Client: My target is a bacterial response regulator. Where does my nanobody sit on it?

Consultant: On a patch of helices and neighbouring loops. Nothing here has been made or tested; structures and binding effects alike are predictions.

Client: I number each chain sequentially, without an antibody scheme.

Target: MPGAFRILLIEDEPVIRELVRSMLSDDQVTVETAATGTEGLKLARTQSWDLILLDVVLPQLDGISICRLLKADASTKAIPLHMLTAKARKADVDVALKAGADGYIHKPFRGSELMELVQRLRAAPRP

Starting nanobody: DVQLVESGGGLVQPGGSLRLSCAASESDIRFYSMAWYRQGPGEQRELVAVIYANGDTDYADSVKGRFTISRDNAKNMVYLLMSNLRPEDTAVYYCNRVLGDPWGQGTQVTVSS

The predicted pose of the binder on its target:
Amino acid sequence: MPGAFRILLIEDEPVIRELVRSMLSDDQVTVETAATGTEGLKLARTQSWDLILLDVVLPQLDGISICRLLKADASTKAIPLHMLTAKARKADVDVALKAGADGYIHKPFRGSELMELVQRLRAAPRP
Amino acid sequence: DVQLVESGGGLVQPGGSLRLSCAASESDIRFYSMAWYRQGPGEQRELVAVIYANGDTDYADSVKGRFTISRDNAKNMVYLLMSNLRPEDTAVYYCNRVLGDPWGQGTQVTVSS
């Protein structure tokens, strides 16, 4: 139910927000969304999360800066944080890694990719 | 998107210094991570330095200790101070918002004796 696995999606495109909700939400997984970088940073700092999915290009405060801030803060740095982007150029990946991102997901993505990530994060040892 | 104009490049001898400038004209950059990149002959564009919205910086290993990225949000400017230049620093240098498109024309830096 709601307390099982909480995902914060920071994404300004409403179609992508609804797509991710549709792909991931169920009895054991809750997806909350923020449409701007500043809203997303506030939610990330004021609530508990099991995964942050973070678009790089956002209004008000960009995702790279959000990633850097969250990974520099002891209260949030342990939260798994995966960047979402339509671009996967090496220089862009290098910036995400330097900012502290735990992973990088290229758009368009499939529900199976996101669900596999969630399953890995929820799982301890594999059978 | 942000229109970006790079300037300050030129021909310099090894050990020399240059200061590159990046003027952003259409958007307030203070909320964005900005970066300098470079592209040498026949190479892919690579990250040189990044300055985050909060003012923190990171550098490519090859330039750490020699280059300094800075920003002036009031003037909507980003700078790259390059010291102790080496021939391998020869490249076209580009400024952009991280993951930004399109790219500006860049500014050529040539280090040769």

I begin with N54F in CDR2, where the asparagine only grazes target L69. Does this variant bind more tightly than the starting design?

Consultant: Yes, it is predicted to bind much more tightly. The phenylalanine rests against target L61 and L69, probably covering a hydrophobic patch that the small, polar asparagine leaves open. N54F carries forward.

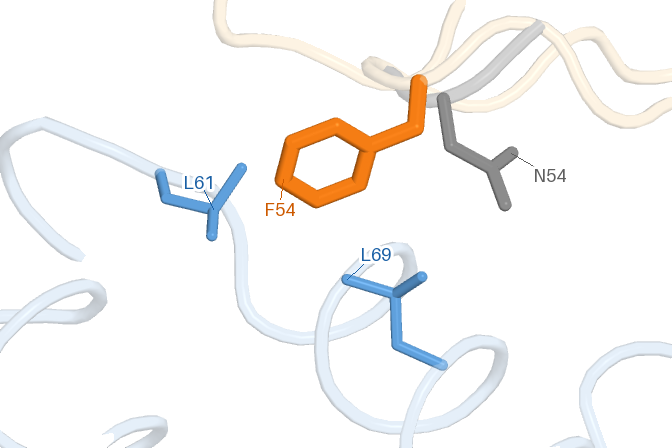
N54F beside target L61 and L69, with the old side chain gray, the new one orange and target residues blue. Dashes in these pictures mark polar contacts in a single prediction; the description keeps to bonds found in a majority of the models.

Client: In CDR1, S33 hydrogen-bonds to target D62 and S65 and touches I64. In CDR3, L99 lies against target V56, K87 and D92. Would adding S33A/L99F make a poorer binder?

Consultant: No, a better one in the model. A33 gives up the side-chain hydrogen bonds but keeps its backbone bond to D62, while F99 also reaches I64. Fuller hydrophobic packing may explain the gain, though neither mutation is isolated. Both stay.

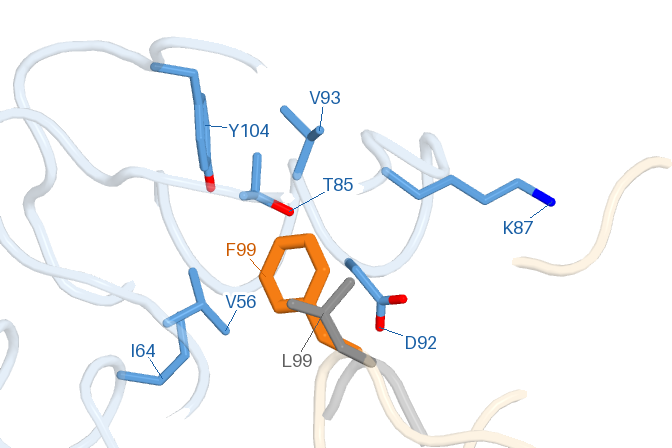
L99F among target V56, I64, T85, K87 and D92.

Client: F31 in CDR1 leans on target Q60 and bonds backbone to backbone with D62. The backbone of G100 in CDR3 bonds to target R89. Is F31G/G100Q favourable or unfavourable?

Consultant: Favourable, by prediction. Both backbone bonds persist, and binder Y32 gains a hydrogen bond to the backbone of target Q60. Glycine may let CDR1 settle more comfortably, but the credit belongs to the pair, and both join the best design so far.

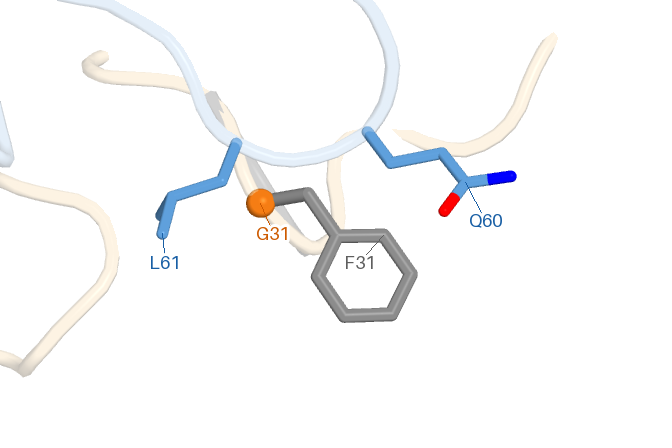
F31G near target Q60 and L61.

Client: Besides that bond, Y32 touches target Q60 and D62, while Q100 holds R89 through its backbone. Does Y32R/Q100G improve or worsen binding?

Consultant: Neither; it looks neutral in the prediction, so it is not adopted. R32 bonds to the backbone of target L58 instead, and G100 still holds R89. Neither original side chain seems essential.

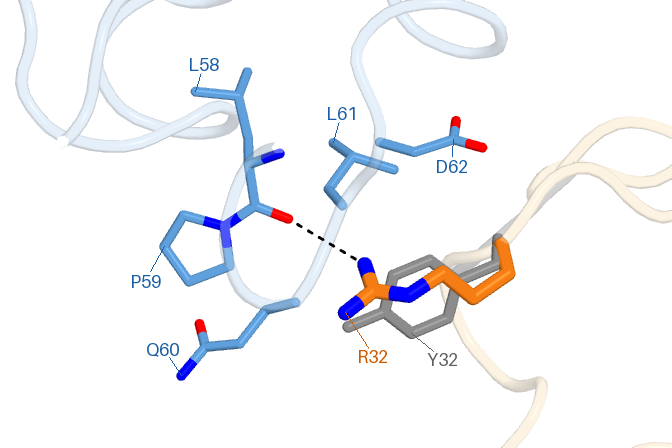
Y32R beside the target loop from L58 to D62.

Client: A33 contacts target D62 and I64, and Y52 in CDR2 lies across I64, S65, R68 and A99. How does A33R/Y52S fare against the best design so far?

Consultant: Far worse, computationally. No reliable binding arrangement emerges, so there are no new contacts to describe. Arginine may crowd a tight spot while serine removes a broad packing surface.

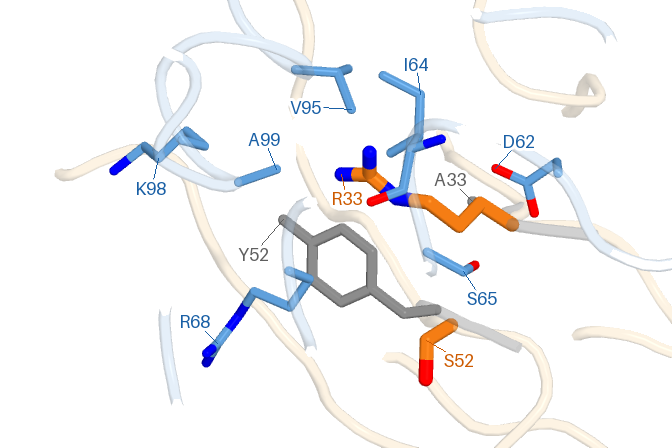
A33R/Y52S laid onto the earlier design's pose, near target D62, I64, S65 and R68.

Client: G31 and A33 both meet target D62 through their backbones, and A33 touches I64. Is restoring the original residues, G31F/A33S, an upgrade?

Consultant: No, a predicted downgrade. Serine regains its bonds to target D62 and S65, while binder Y32 loses its bond to Q60. The restored bonds may not repay the cost of taking a hydroxyl out of water, or F31 may hinder the loop.

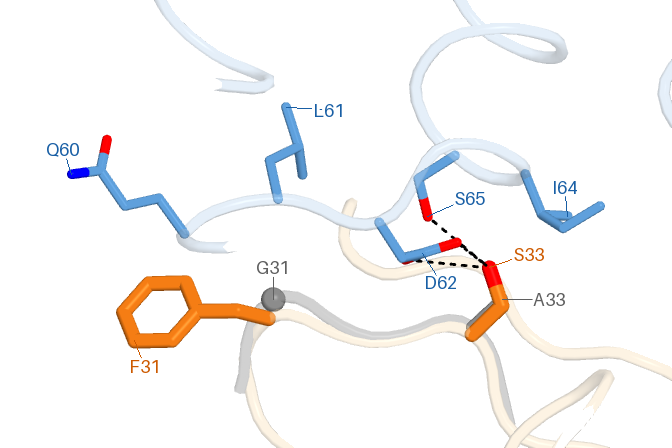
G31F/A33S beside target Q60, D62, I64 and S65.

Client: F99 nestles among target V56, I64, T85, K87 and D92, and D101 in CDR3 forms salt bridges with K87 and R89. Does F99Y/D101P bind more tightly?

Consultant: No, modelled binding is weaker. Tyrosine keeps most of the packing, trading target K87 for A88, but proline makes no lasting contact. I suspect the missing salt bridges, although the mutations come together.

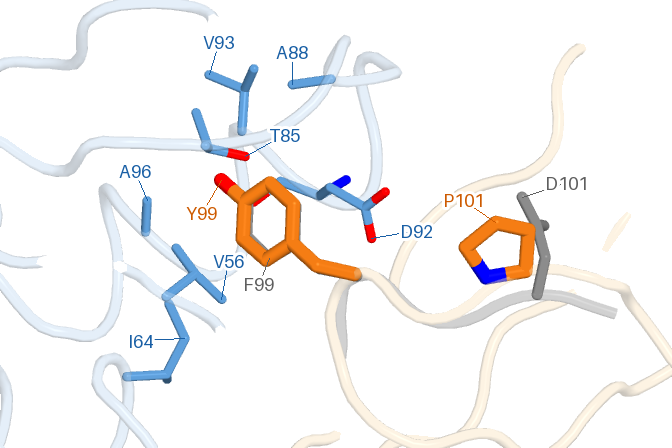
F99Y/D101P with target V56, I64, T85, A88 and D92.

Client: A33 and Y52 both touch target I64, and Y52 extends to S65, R68 and A99. Suppose A33L/Y52F were present. Would the binder be poorer?

Consultant: Yes, much poorer by prediction. F52 keeps the same partners and L33 adds target V95, but binder D56 stops packing against R68, and binder Y59 loses its backbone bond to K98. Leucine's bulk may nudge CDR2 aside, or the tyrosine hydroxyl may matter.

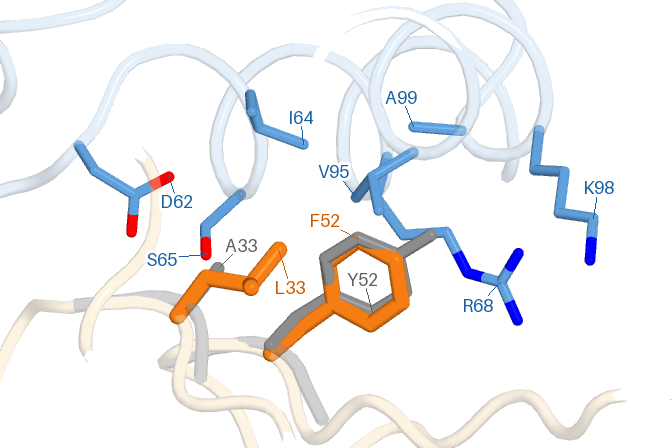
A33L/Y52F near target I64, R68, V95 and K98.

Client: Y52 and F99 each cover a cluster of target residues that includes I64. Is Y52L/F99D favourable or unfavourable?

Consultant: Strongly unfavourable in the model. The nanobody shifts: L52 meets target L97 and Y104, D99 merely brushes K77, and binder D58 loses its salt bridge with R68. Removing both rings, and offering a charge to a largely hydrophobic pocket, probably unseats it.

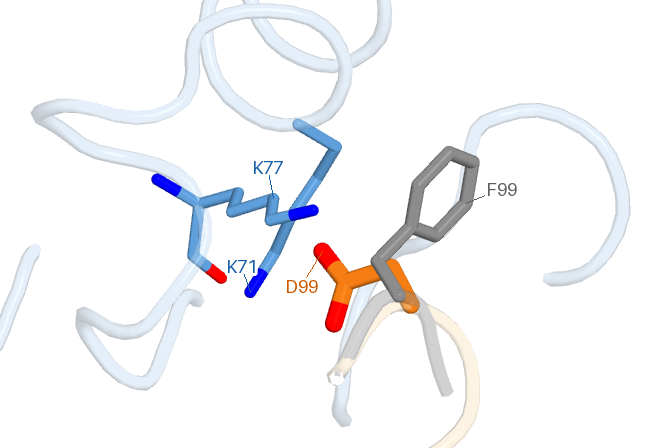
F99D near target K71 and K77, with the old binder laid onto the new pose.

Client: G31 has only its backbone bond to target D62, while F54 covers L61, S65 and L69. Does G31R/F54Y improve or worsen binding?

Consultant: It is expected to worsen it. R31 touches and hydrogen-bonds to target Q60, but binder Y32 loses its own bond there, and Y54 no longer packs against S65. A hydroxyl may suit the leucine patch poorly, or position 31 may prefer no side chain.

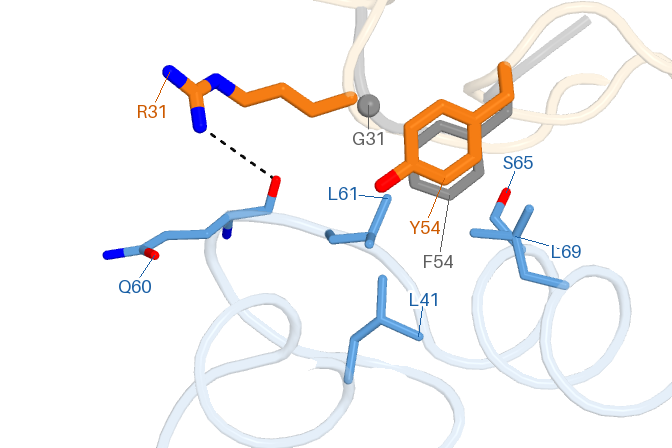
G31R/F54Y with target Q60, L61, S65 and L69.

Client: R30 in CDR1 only skims target Q60. How does R30K fare?

Consultant: About equally, as predicted binding goes, so R30 stays. Lysine skims Q60 too, and exchanging positive side chains at the rim probably changes little.

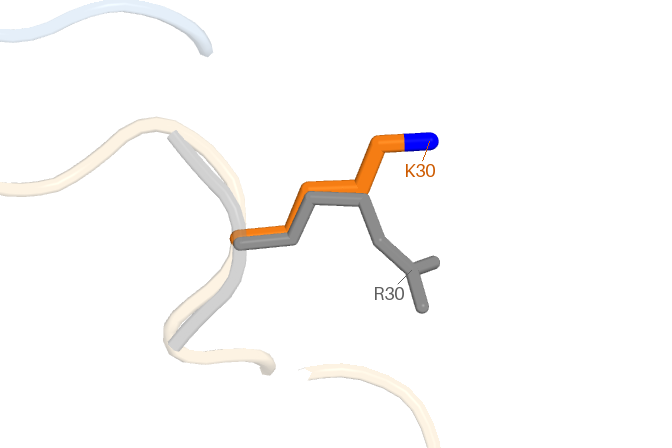
R30K, with no target residue close enough to be drawn.

Client: Y32 rests on target Q60 and D62, and F54 on L61, S65 and L69. Is Y32R/F54I an upgrade?

Consultant: No, a computed downgrade. R32 bonds to the backbones of target L58 and Q60, but I54 reaches only L69. Since Y32R appears in a neutral variant, the likelier cause is that isoleucine cannot span the patch.

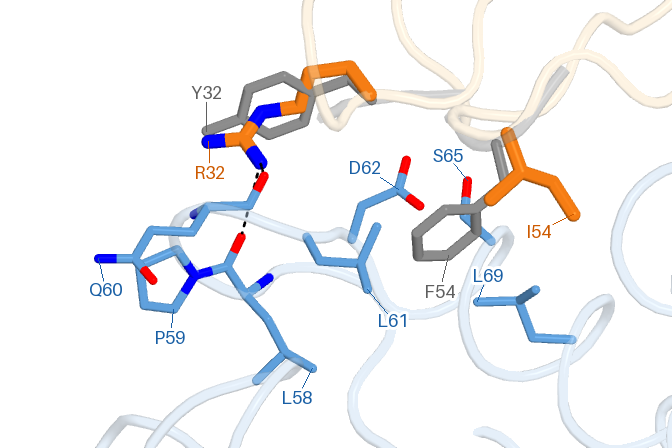
Y32R/F54I with target L58, Q60, L61 and L69.

Client: With F99K alone, replacing the ring among target V56, I64, T85, K87 and D92, is binding tighter?

Consultant: No, it is predicted to be far weaker. Lysine touches target V56 and K87 and hydrogen-bonds to T85, but loses I64 and D92. Binder Y37 also loses a hydrogen bond to D92. A slim, charged chain seems a poor filling for this pocket.

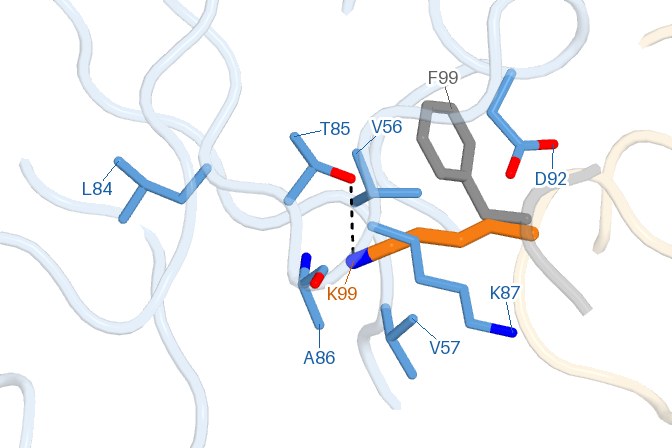
F99K among target V56, T85, K87 and D92.

Client: Y52 spans target I64, S65, R68 and A99. Would Y52V by itself make a poorer binder?

Consultant: Yes, a much poorer one in the model. Valine keeps S65 and R68 but misses I64 and A99, and binder V50 loses touch with target V95. Being hydrophobic is apparently insufficient without tyrosine's reach.

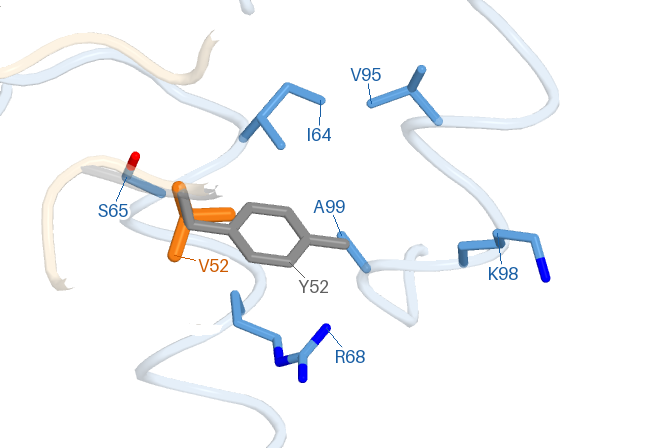
Y52V with target I64, S65, R68 and A99.

Client: F54 covers target L61, S65 and L69, and D56 in CDR2 forms a salt bridge with R68. Is F54L/D56S favourable or unfavourable?

Consultant: Unfavourable, according to the prediction. Leucine reaches only L69, as isoleucine does, and serine touches R68 without the charge pairing. Either loss could be responsible.

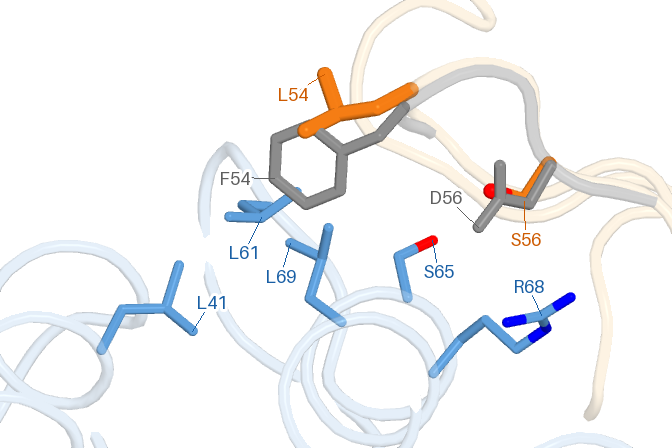
F54L/D56S near target L61, S65, R68 and L69.

Client: D58 in CDR2 also pairs with target R68, and it touches K98. Does D58R improve or worsen binding?

Consultant: It worsens predicted binding greatly. Arginine finds a salt bridge with target D94, but gives up R68 and brings a positive charge close to K98. Binder Y59 loses its backbone bond to K98 too. The two basic neighbours probably favour an acid.

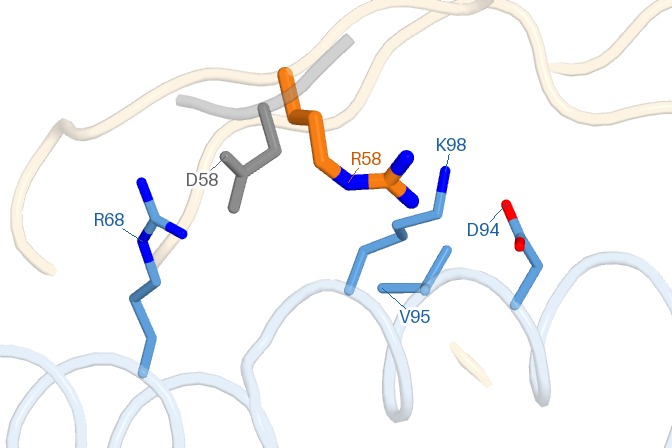
D58R among target R68, D94, V95 and K98.

Client: And how does D58G fare, removing that same side chain from between target R68 and K98?

Consultant: Far worse in the model. Glycine keeps no stable contact with the target. As it introduces no repulsion, the aspartate itself appears valuable, probably through its salt bridge.

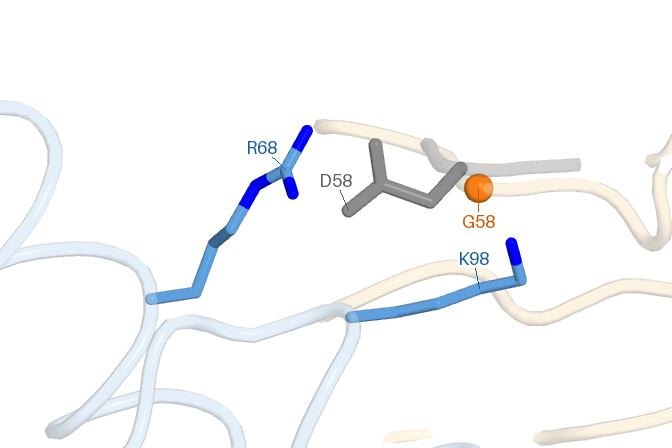
D58G near target R68 and K98.

Client: Y32 touches target Q60 and D62 and bonds to the Q60 backbone, while F99 fills the pocket by V56 and I64. Is Y32F/F99Y an upgrade?

Consultant: No, a sideways move by prediction, so it is not kept. F32 retains the packing without the hydrogen bond, suggesting that bond is dispensable. Y99 retains the pocket contacts and adds bonds to target K87 and D92. Unless the effects cancel, tyrosine is tolerated, which points to D101P as the problem in F99Y/D101P.

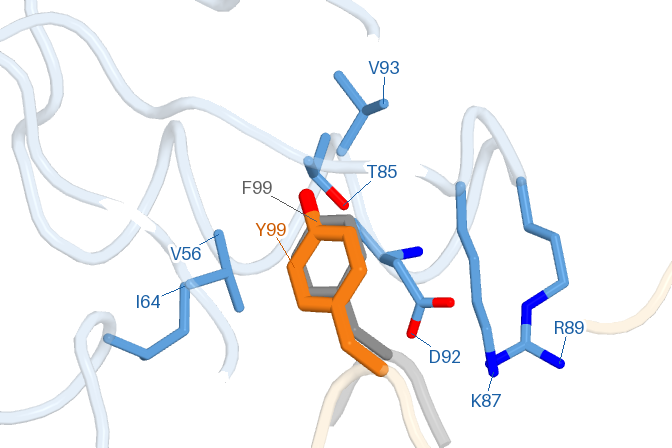
F99Y among target V56, I64, T85, K87 and D92.

Client: Which design is best overall?

Consultant: F31G/S33A/N54F/L99F/G100Q, predicted to bind far better than the start, with a confidently modelled interface.

Final nanobody: DVQLVESGGGLVQPGGSLRLSCAASESDIRGYAMAWYRQGPGEQRELVAVIYAFGDTDYADSVKGRFTISRDNAKNMVYLLMSNLRPEDTAVYYCNRVFQDPWGQGTQVTVSS

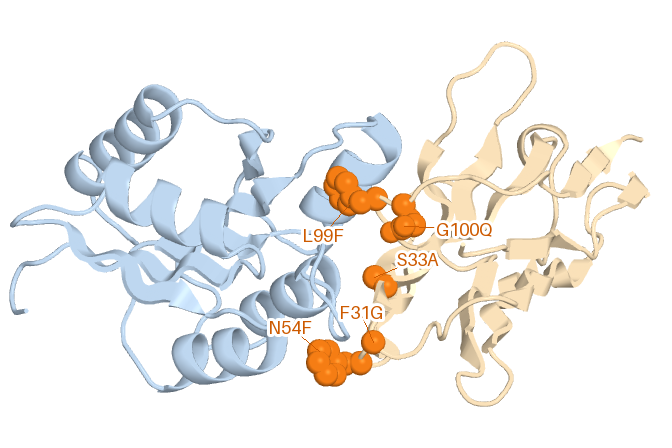
The final complex, with the target pale blue, the binder pale orange and side chains that differ from the start as orange spheres.

Client: What does this target want from a binder?

Consultant: The predictions favour three aromatic anchors on the binder: Y52 across target I64 and A99, F54 over L61 and L69, and phenylalanine or perhaps tyrosine at 99, by V56 and I64.

They also favour acids facing the target's basic residues. The case is clearest for binder D58 against R68; D56 against R68 and D101 against K87 and R89 have support only from paired mutations. Paired results likewise favour small residues at binder 31 and 33, whose backbones hold target D62. Binder positions 30, 32 and 100 tolerate the substitutions tried.

The things to avoid are shrinking the anchors, putting a charge at 99, adding bulk at 33, and removing or reversing the charge at 58. In these models, a new hydrogen bond or salt bridge does not make up for a lost anchor or that aspartate.